Scientist: The target is a bacterial 4Fe-4S ferredoxin-type domain-containing protein.

Target sequence: MSKNGILIDYQYCTGCRSCEVACRNEKKIPKDKWGIKMTEVGPFNVEGDKWEWNFVPVPTQLCDLCEDRLAKGEKAACALHCLGQCMEIGPIEELAKKAAEKGTRVAVFLP

Starting minibinder sequence: GPEKDIRRHLEEFINFKKDNELKIIIMNMEGMFSDRTLSILKELKKKILPDTYVIFLQDLKDDPEKEEKVVEMVKKMVEELNQ

The predicted pose of the binder on its target:
Amino acid sequence: MSKNGILIDYQYCTGCRSCEVACRNEKKIPKDKWGIKMTEVGPFNVEGDKWEWNFVPVPTQLCDLCEDRLAKGEKAACALHCLGQCMEIGPIEELAKKAAEKGTRVAVFLP
Amino acid sequence: GPEKDIRRHLEEFINFKKDNELKIIIMNMEGMFSDRTLSILKELKKKILPDTYVIFLQDLKDDPEKEEKVVEMVKKMVEELNQ
Repeated sequence: MSKNGILIDYQYCTGCRSCEVACRNEKKIPKDKWGIKMTEVGPFNVEGDKWEWNFVPVPTQLCDLCEDRLAKGEKAACALHCLGQCMEIGPIEELAKKAAEKGTRVAVFLP
Repeated sequence: GPEKDIRRHLEEFINFKKDNELKIIIMNMEGMFSDRTLSILKELKKKILPDTYVIFLQDLKDDPEKEEKVVEMVKKMVEELNQ
């Protein structure tokens, strides 16, 4: 049977952490845990004046892909509140194809 | 040096994924990370995330069948997880 995943087009992620708060409120997640965590990779220097600094939301094992909301025809809480509109939940094979088509700065997760 | 600093940040990132038991990760970090950073990330994946299915999409960028291959890889991974 097919499984759902979450696609994050992180080239549009602002690092605002709205996804963390929305998920925590929706799923009643404790303040010291995350259903989805906006991870920050960097800043670090790679050579000369070149720096790398990226914001990547990553779901955790506590993420159930908002199955209850999706069953009601609603968007996942993290996607609904994402300021960059960078999140999509759906069949993971379809998301994988979409990620391959996008060319850069995208992730798909199965939590 | 620069390599040590890169490794420190990448280890924090990879260990977060390990601690959360993600089953499948598909990612394209081309244009975000230098080849040096990506090489270190792949090394750390082998060491820290040996049991997580990971696809680095940038490795398929020149493959005319990349979309079909990625979908087939994911189908197989899902079949294995359903066992």

Colleague: All structures and effects here come from comparing computed predictions of the complex, and none is measured.

Scientist: What does E30H do, in the binder loop that follows the first strand?

Colleague: It is predicted to be neutral. E30 hydrogen-bonds through its backbone to target T104, while histidine only grazes target T104 and R105. Neither that bond nor the negative charge seems essential. The starting design remains the parent, the one each new candidate is built on and compared with.

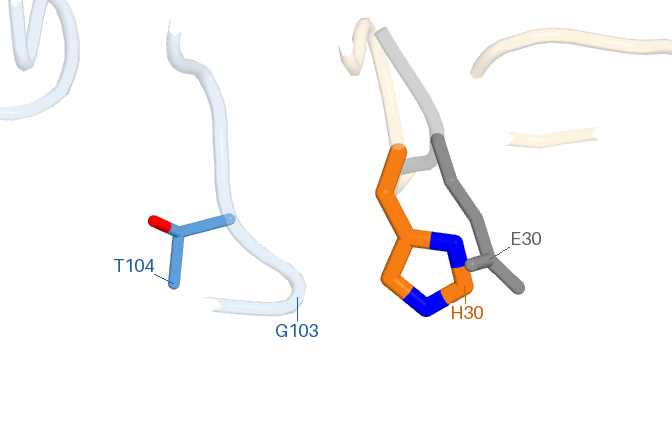
Binder E30H beside target G103 and T104, with the old side chain gray, the new one orange and target residues blue. Here and below, any dashes link polar atoms that lie close in one sampled model; only those that persist from model to model count as bonds in the text.

Scientist: And I24Y, within that strand?

Colleague: That candidate ranks worse and is dropped. I24 rests against target I92 and L110 and pairs its backbone with L110. Tyrosine keeps the L110 contacts but loses I92, and neighboring binder K23 loses its own backbone bond to L110. The larger ring probably fits this hydrophobic spot poorly and disturbs the strand pairing.

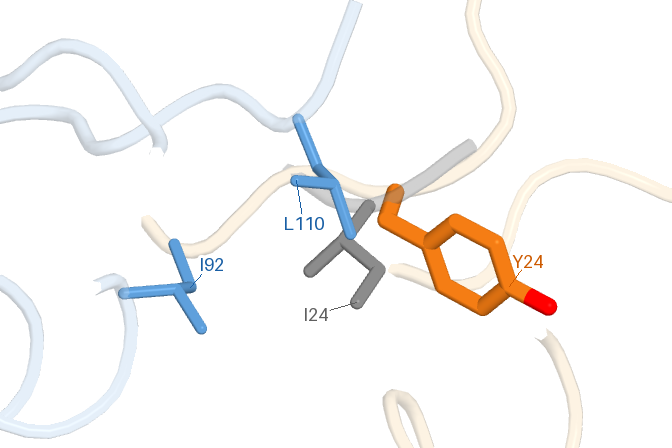
Binder I24Y with target I92 and L110.

Scientist: What about D19E/N20Q, at the end of helix 1?

Colleague: Computed binding goes up, and this becomes the parent. D19 only brushes target Q61, whereas E19 hydrogen-bonds to it through its backbone. Q20 stays against target T60 and bonds to the Q61 backbone with its side chain, where N20 uses its main chain. Each side chain grows by one carbon, which may let the helix end settle better, but neither mutation can be credited alone.

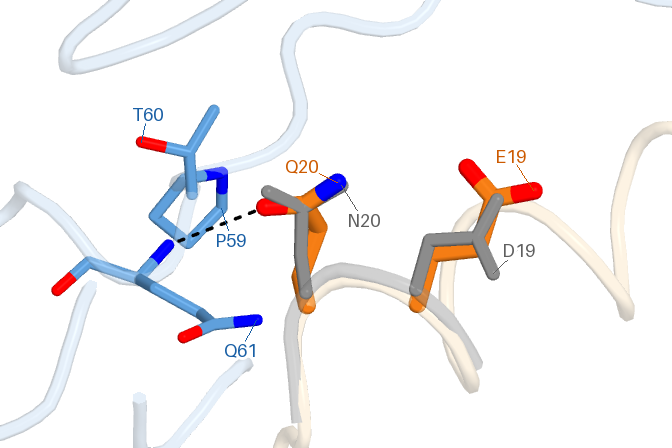
Binder D19E/N20Q with target P59, T60 and Q61.

Scientist: How does R36A in helix 2 fare?

Colleague: It ranks about level with the parent, which stays. R36 donates a hydrogen bond to the backbone of target V46, and alanine makes no lasting contact, so that bond appears dispensable.

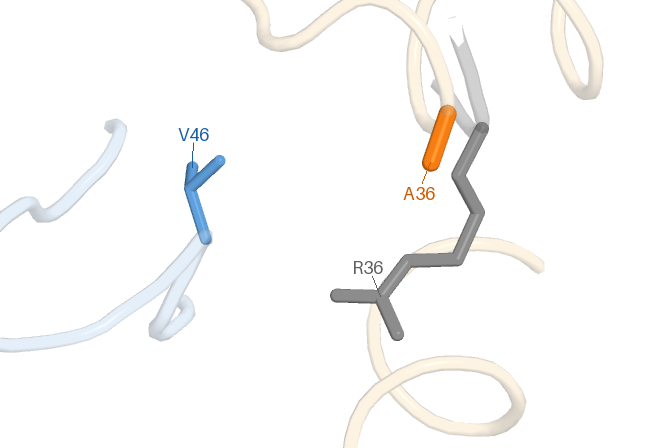
Binder R36A with target V46.

Scientist: Suppose we pair a loop mutation with one in helix 3, E30Y/V70F?

Colleague: The calculation strongly disfavors the pair. Y30 leans on target T104 in place of the backbone hydrogen bond. F70 touches target A96 and A100 as valine does, but nearby binder E67 loses contact with target A100 and E101. A bulky ring may push the two helices apart. The neutral E30H also points toward position 70, though this candidate cannot separate the two mutations.

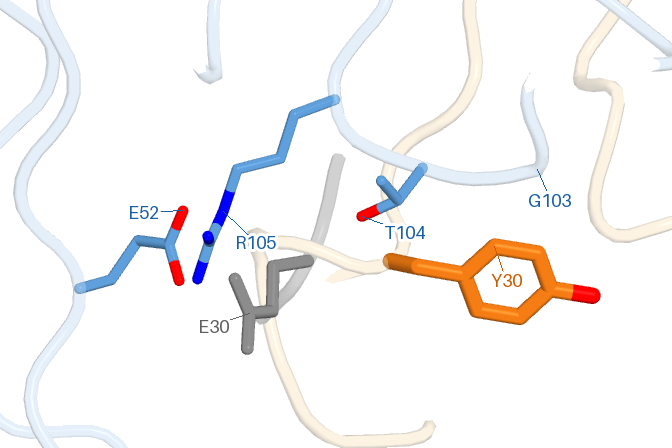
Binder E30Y with target E52, G103, T104 and R105.

Scientist: What happens with S34H, just before helix 2?

Colleague: Computed binding hardly moves. In the parent, S34 only skims target V46, and histidine finds no stable partner. Binder F33 gains contact with V46, without evident benefit.

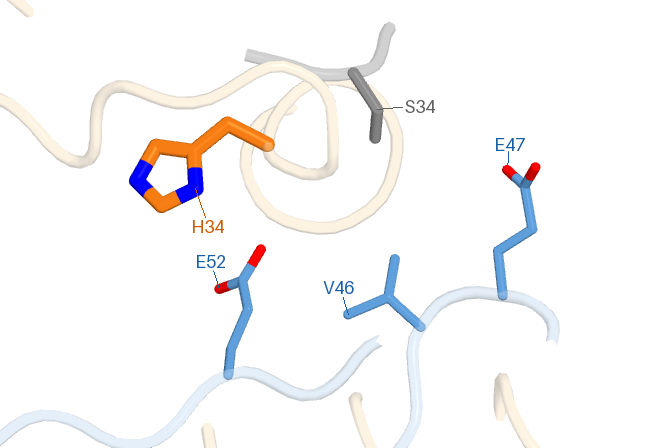
Binder S34H with target V46, E47 and E52.

Scientist: And K23Y, at the start of the first strand?

Colleague: It is predicted to bind worse. Both residues lie against target L110 and pair with its backbone, but lysine also hydrogen-bonds to the backbone of target P111, which tyrosine merely rests on. The bond from binder E19 to target Q61 goes too. P111 ends the target chain shown, so a flexible, positive side chain plausibly suits it better.

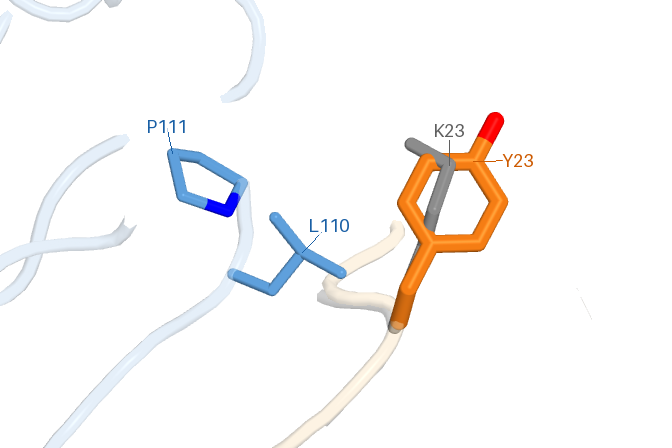
Binder K23Y with target L110 and P111.

Scientist: What does V70K do in helix 3?

Colleague: It ranks far worse. Valine sits against target A96 and A100, while lysine scarcely reaches A100 and leaves A96 altogether. Those alanines offer a nonpolar surface with nothing to compensate a charge, so a compact hydrophobic residue seems the natural match. That reading also fits the candidate containing V70F.

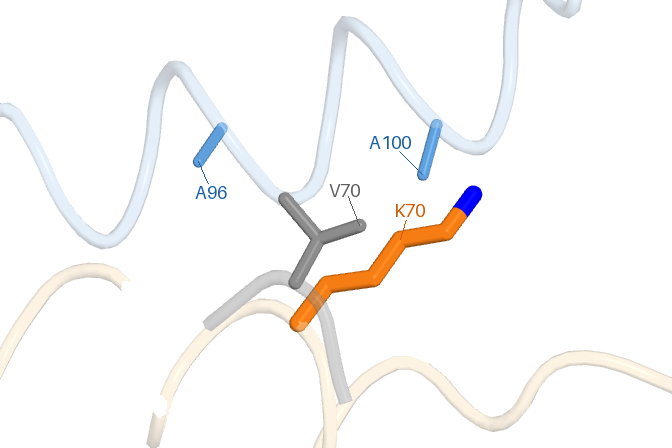
Binder V70K with target A96 and A100.

Scientist: How about E21N, in the loop after helix 1?

Colleague: The ranking is essentially unchanged. E21 lies against target Q61, and the shorter asparagine makes only glancing contact. Neither the reach nor the charge appears to matter much here.

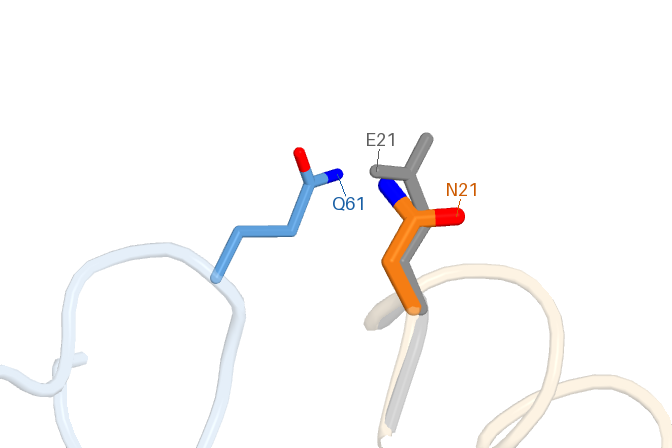
Binder E21N with target Q61.

Scientist: Back in helix 3, what about E67Y?

Colleague: It is predicted to be neutral. E67 touches target K97, A100 and E101, placing its negative charge near that of E101. Tyrosine keeps those partners and removes the like-charge pairing, but binder V70, V71 and V74 each lose some contact with the target helix. The effects may cancel.

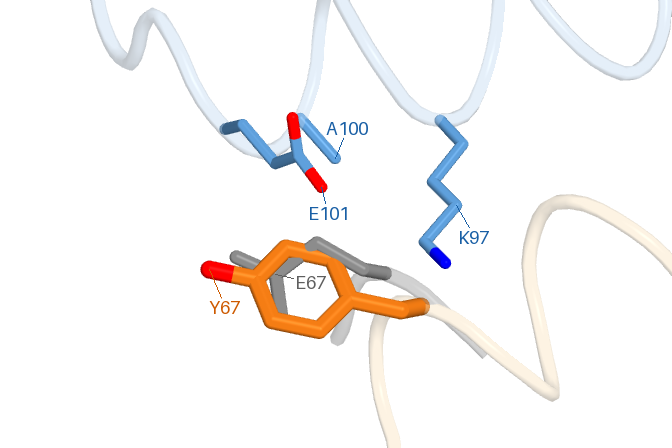
Binder E67Y with target K97, A100 and E101.

Scientist: And M27Y, in the first strand?

Colleague: The calculation has no real preference. Methionine sits at the fringe of target V106 and A107, while tyrosine settles against target Y10 and A107. The fuller contact brings no predicted gain, and the contacts do not explain why.

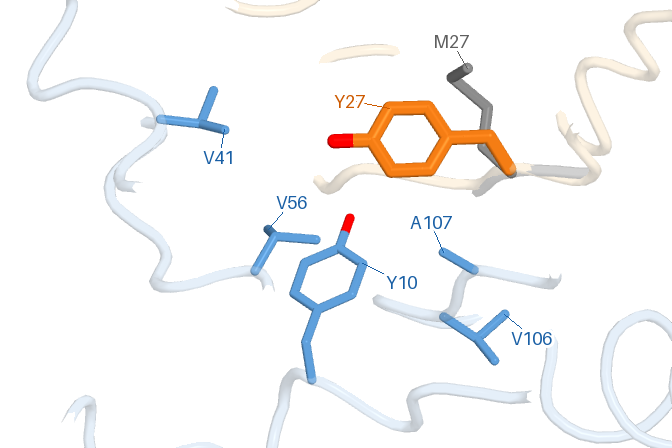
Binder M27Y with target Y10, V41, V56, V106 and A107.

Scientist: What is the result for V74K, in helix 3?

Colleague: It is predicted to be strongly deleterious. V74 nestles against target I92, E93 and A96. With lysine, the binder cannot be placed reliably, so its new contacts are unknown. Burying a long, charged side chain between the helices is a likely cause, even with the acidic E93 nearby.

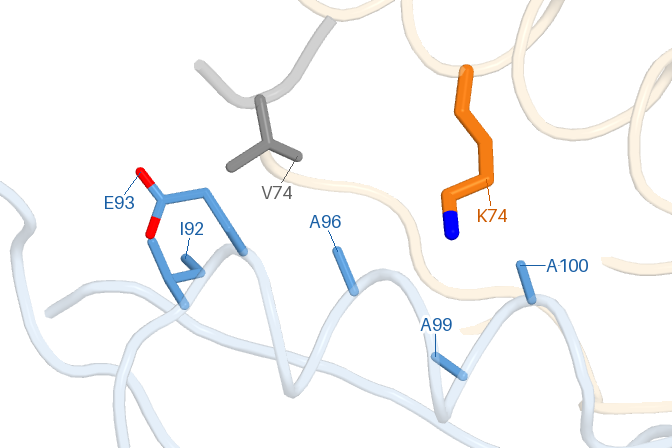
Binder V74K laid onto the parent's pose, with target I92, E93, A96, A99 and A100.

Scientist: What about reversing a charge in helix 1 with E11K?

Colleague: Computed binding stays about the same. Neither residue engages the target consistently, which probably explains the tolerance. The parent still carries only D19E/N20Q.

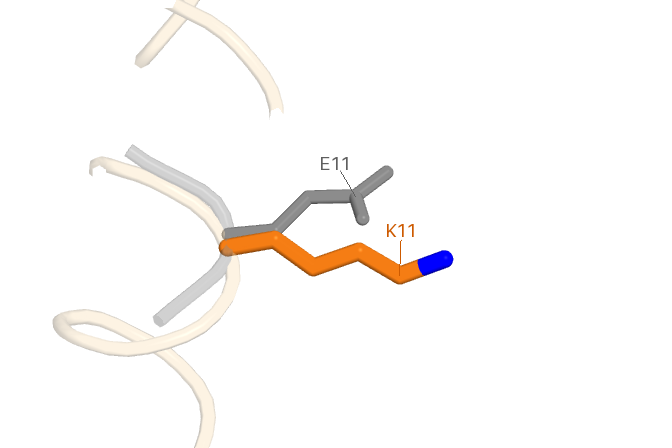
Binder E11K, with no target residue close enough to draw.

Scientist: How does I24F/N82A do, changing the first strand and the end of helix 3?

Colleague: It ranks far worse. F24 retains isoleucine's contacts with target I92 and L110, including the backbone pairing. A82 gives up asparagine's hydrogen bonds to target K3 and the backbone of target M1. Losing that polar anchor may hurt, and I24Y suggests that a ring at 24 could also be costly, but the blame cannot be apportioned.

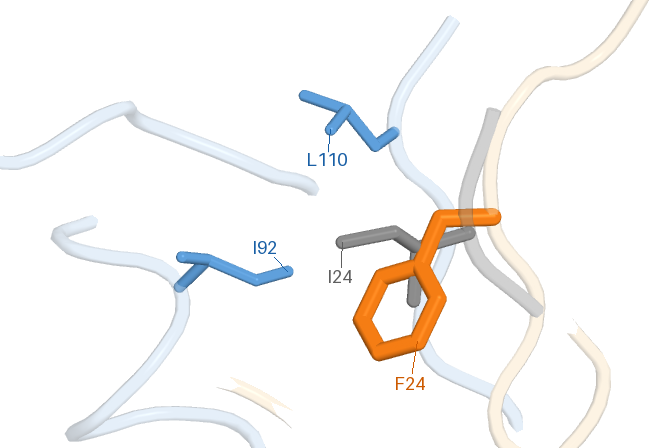
Binder I24F with target I92 and L110.

Scientist: And K45I, in helix 2?

Colleague: It is predicted to bind better and becomes the parent. Neither lysine nor isoleucine holds any contact with the target, so the effect looks indirect. Elsewhere, binder L22 meets target P59, binder M29 meets target V56, and binder E30 pairs its backbone with target R105, while some other contacts fade. Isoleucine may adjust the binder's own packing, though that is an inference.

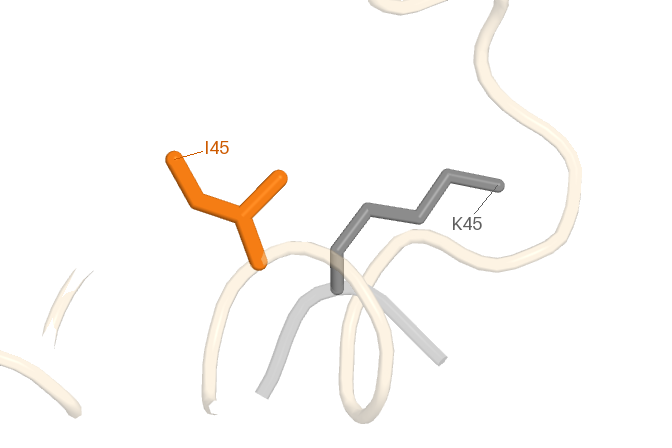
Binder K45I, with no target residue near enough to show.

Scientist: What does I6T/I25S do, in helix 1 and the first strand?

Colleague: It ranks about the same, so the parent stays. I6 touches target F44 and V46, and threonine keeps only F44. S25 still meets target F109, as I25 does. Smaller, more polar residues seem tolerated at these positions, at least together.

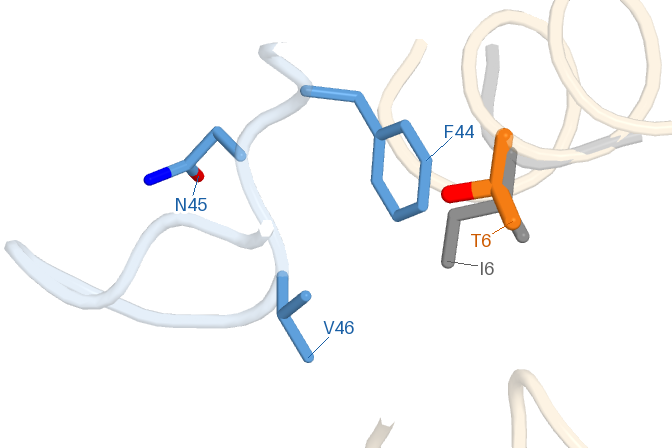
Binder I6T with target F44, N45 and V46.

Scientist: And F16R, in helix 1?

Colleague: Computed binding drops sharply. The phenylalanine ring lies across target K37, T39 and V58, while arginine has no persistent partner. The binder shifts, loosening the contacts of its I6 with target F44 and its H9 with target G42. A positive charge probably suits neither the nonpolar V58 nor the positive K37.

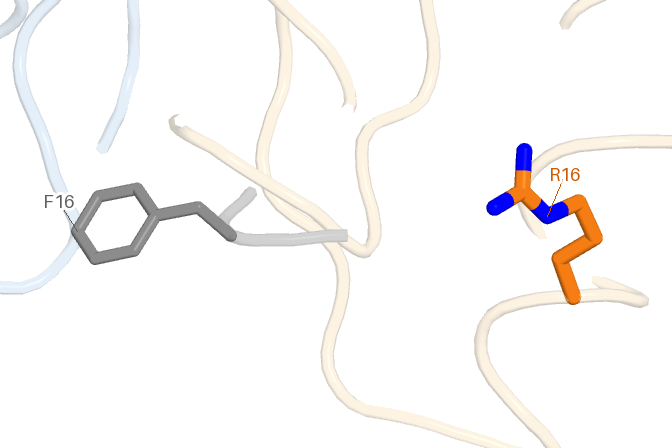
Binder F16R, with the parent laid onto the new pose and no target residue close enough to draw.

Scientist: Which design ranks best overall?

Colleague: The one carrying D19E/N20Q/K45I. It ranks far better than the start, and its interface is predicted with confidence.

Final sequence: GPEKDIRRHLEEFINFKKEQELKIIIMNMEGMFSDRTLSILKELIKKILPDTYVIFLQDLKDDPEKEEKVVEMVKKMVEELNQ

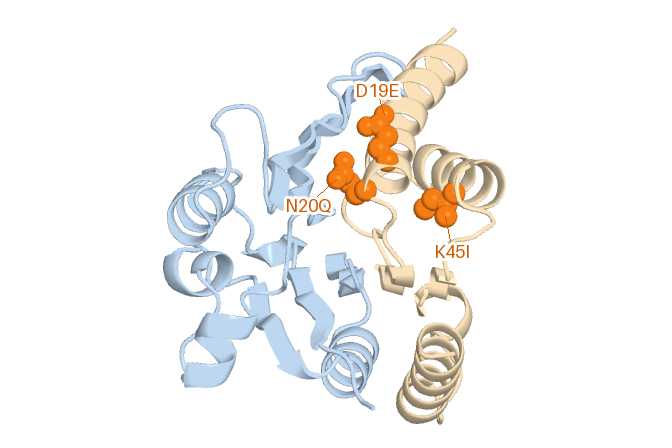
The final complex, with the target pale blue, the binder pale orange and the D19E/N20Q/K45I side chains as orange spheres.

Scientist: So what does this target want from a binder?

Colleague: The predictions favor a binder strand, residues 23 to 28, paired along target R105 to L110 and flanked by helices with well-fitted hydrophobic side chains. In helix 1, that means an aromatic F16 against target K37, T39 and V58. In helix 3, it means compact, nonpolar V70 and V74 along target I92, A96 and A100. On the strand, aliphatic I24 suits target I92 and L110, and K23 supplies a hydrogen bond to target P111.

At the edges, the calculation prefers the longer polar pair E19 and Q20 by target Q61, along with isoleucine at binder position 45, away from the interface. Binder N82 is worth keeping for its hydrogen bonds, although its contribution is not isolated. Binder positions 11, 21, 27, 34, 36 and 67 each accept a substitution without gain. The predictions argue against positive charges at binder positions 16, 70 and 74, against tyrosine at 23 or 24, and, less certainly, against phenylalanine at 24 or 70.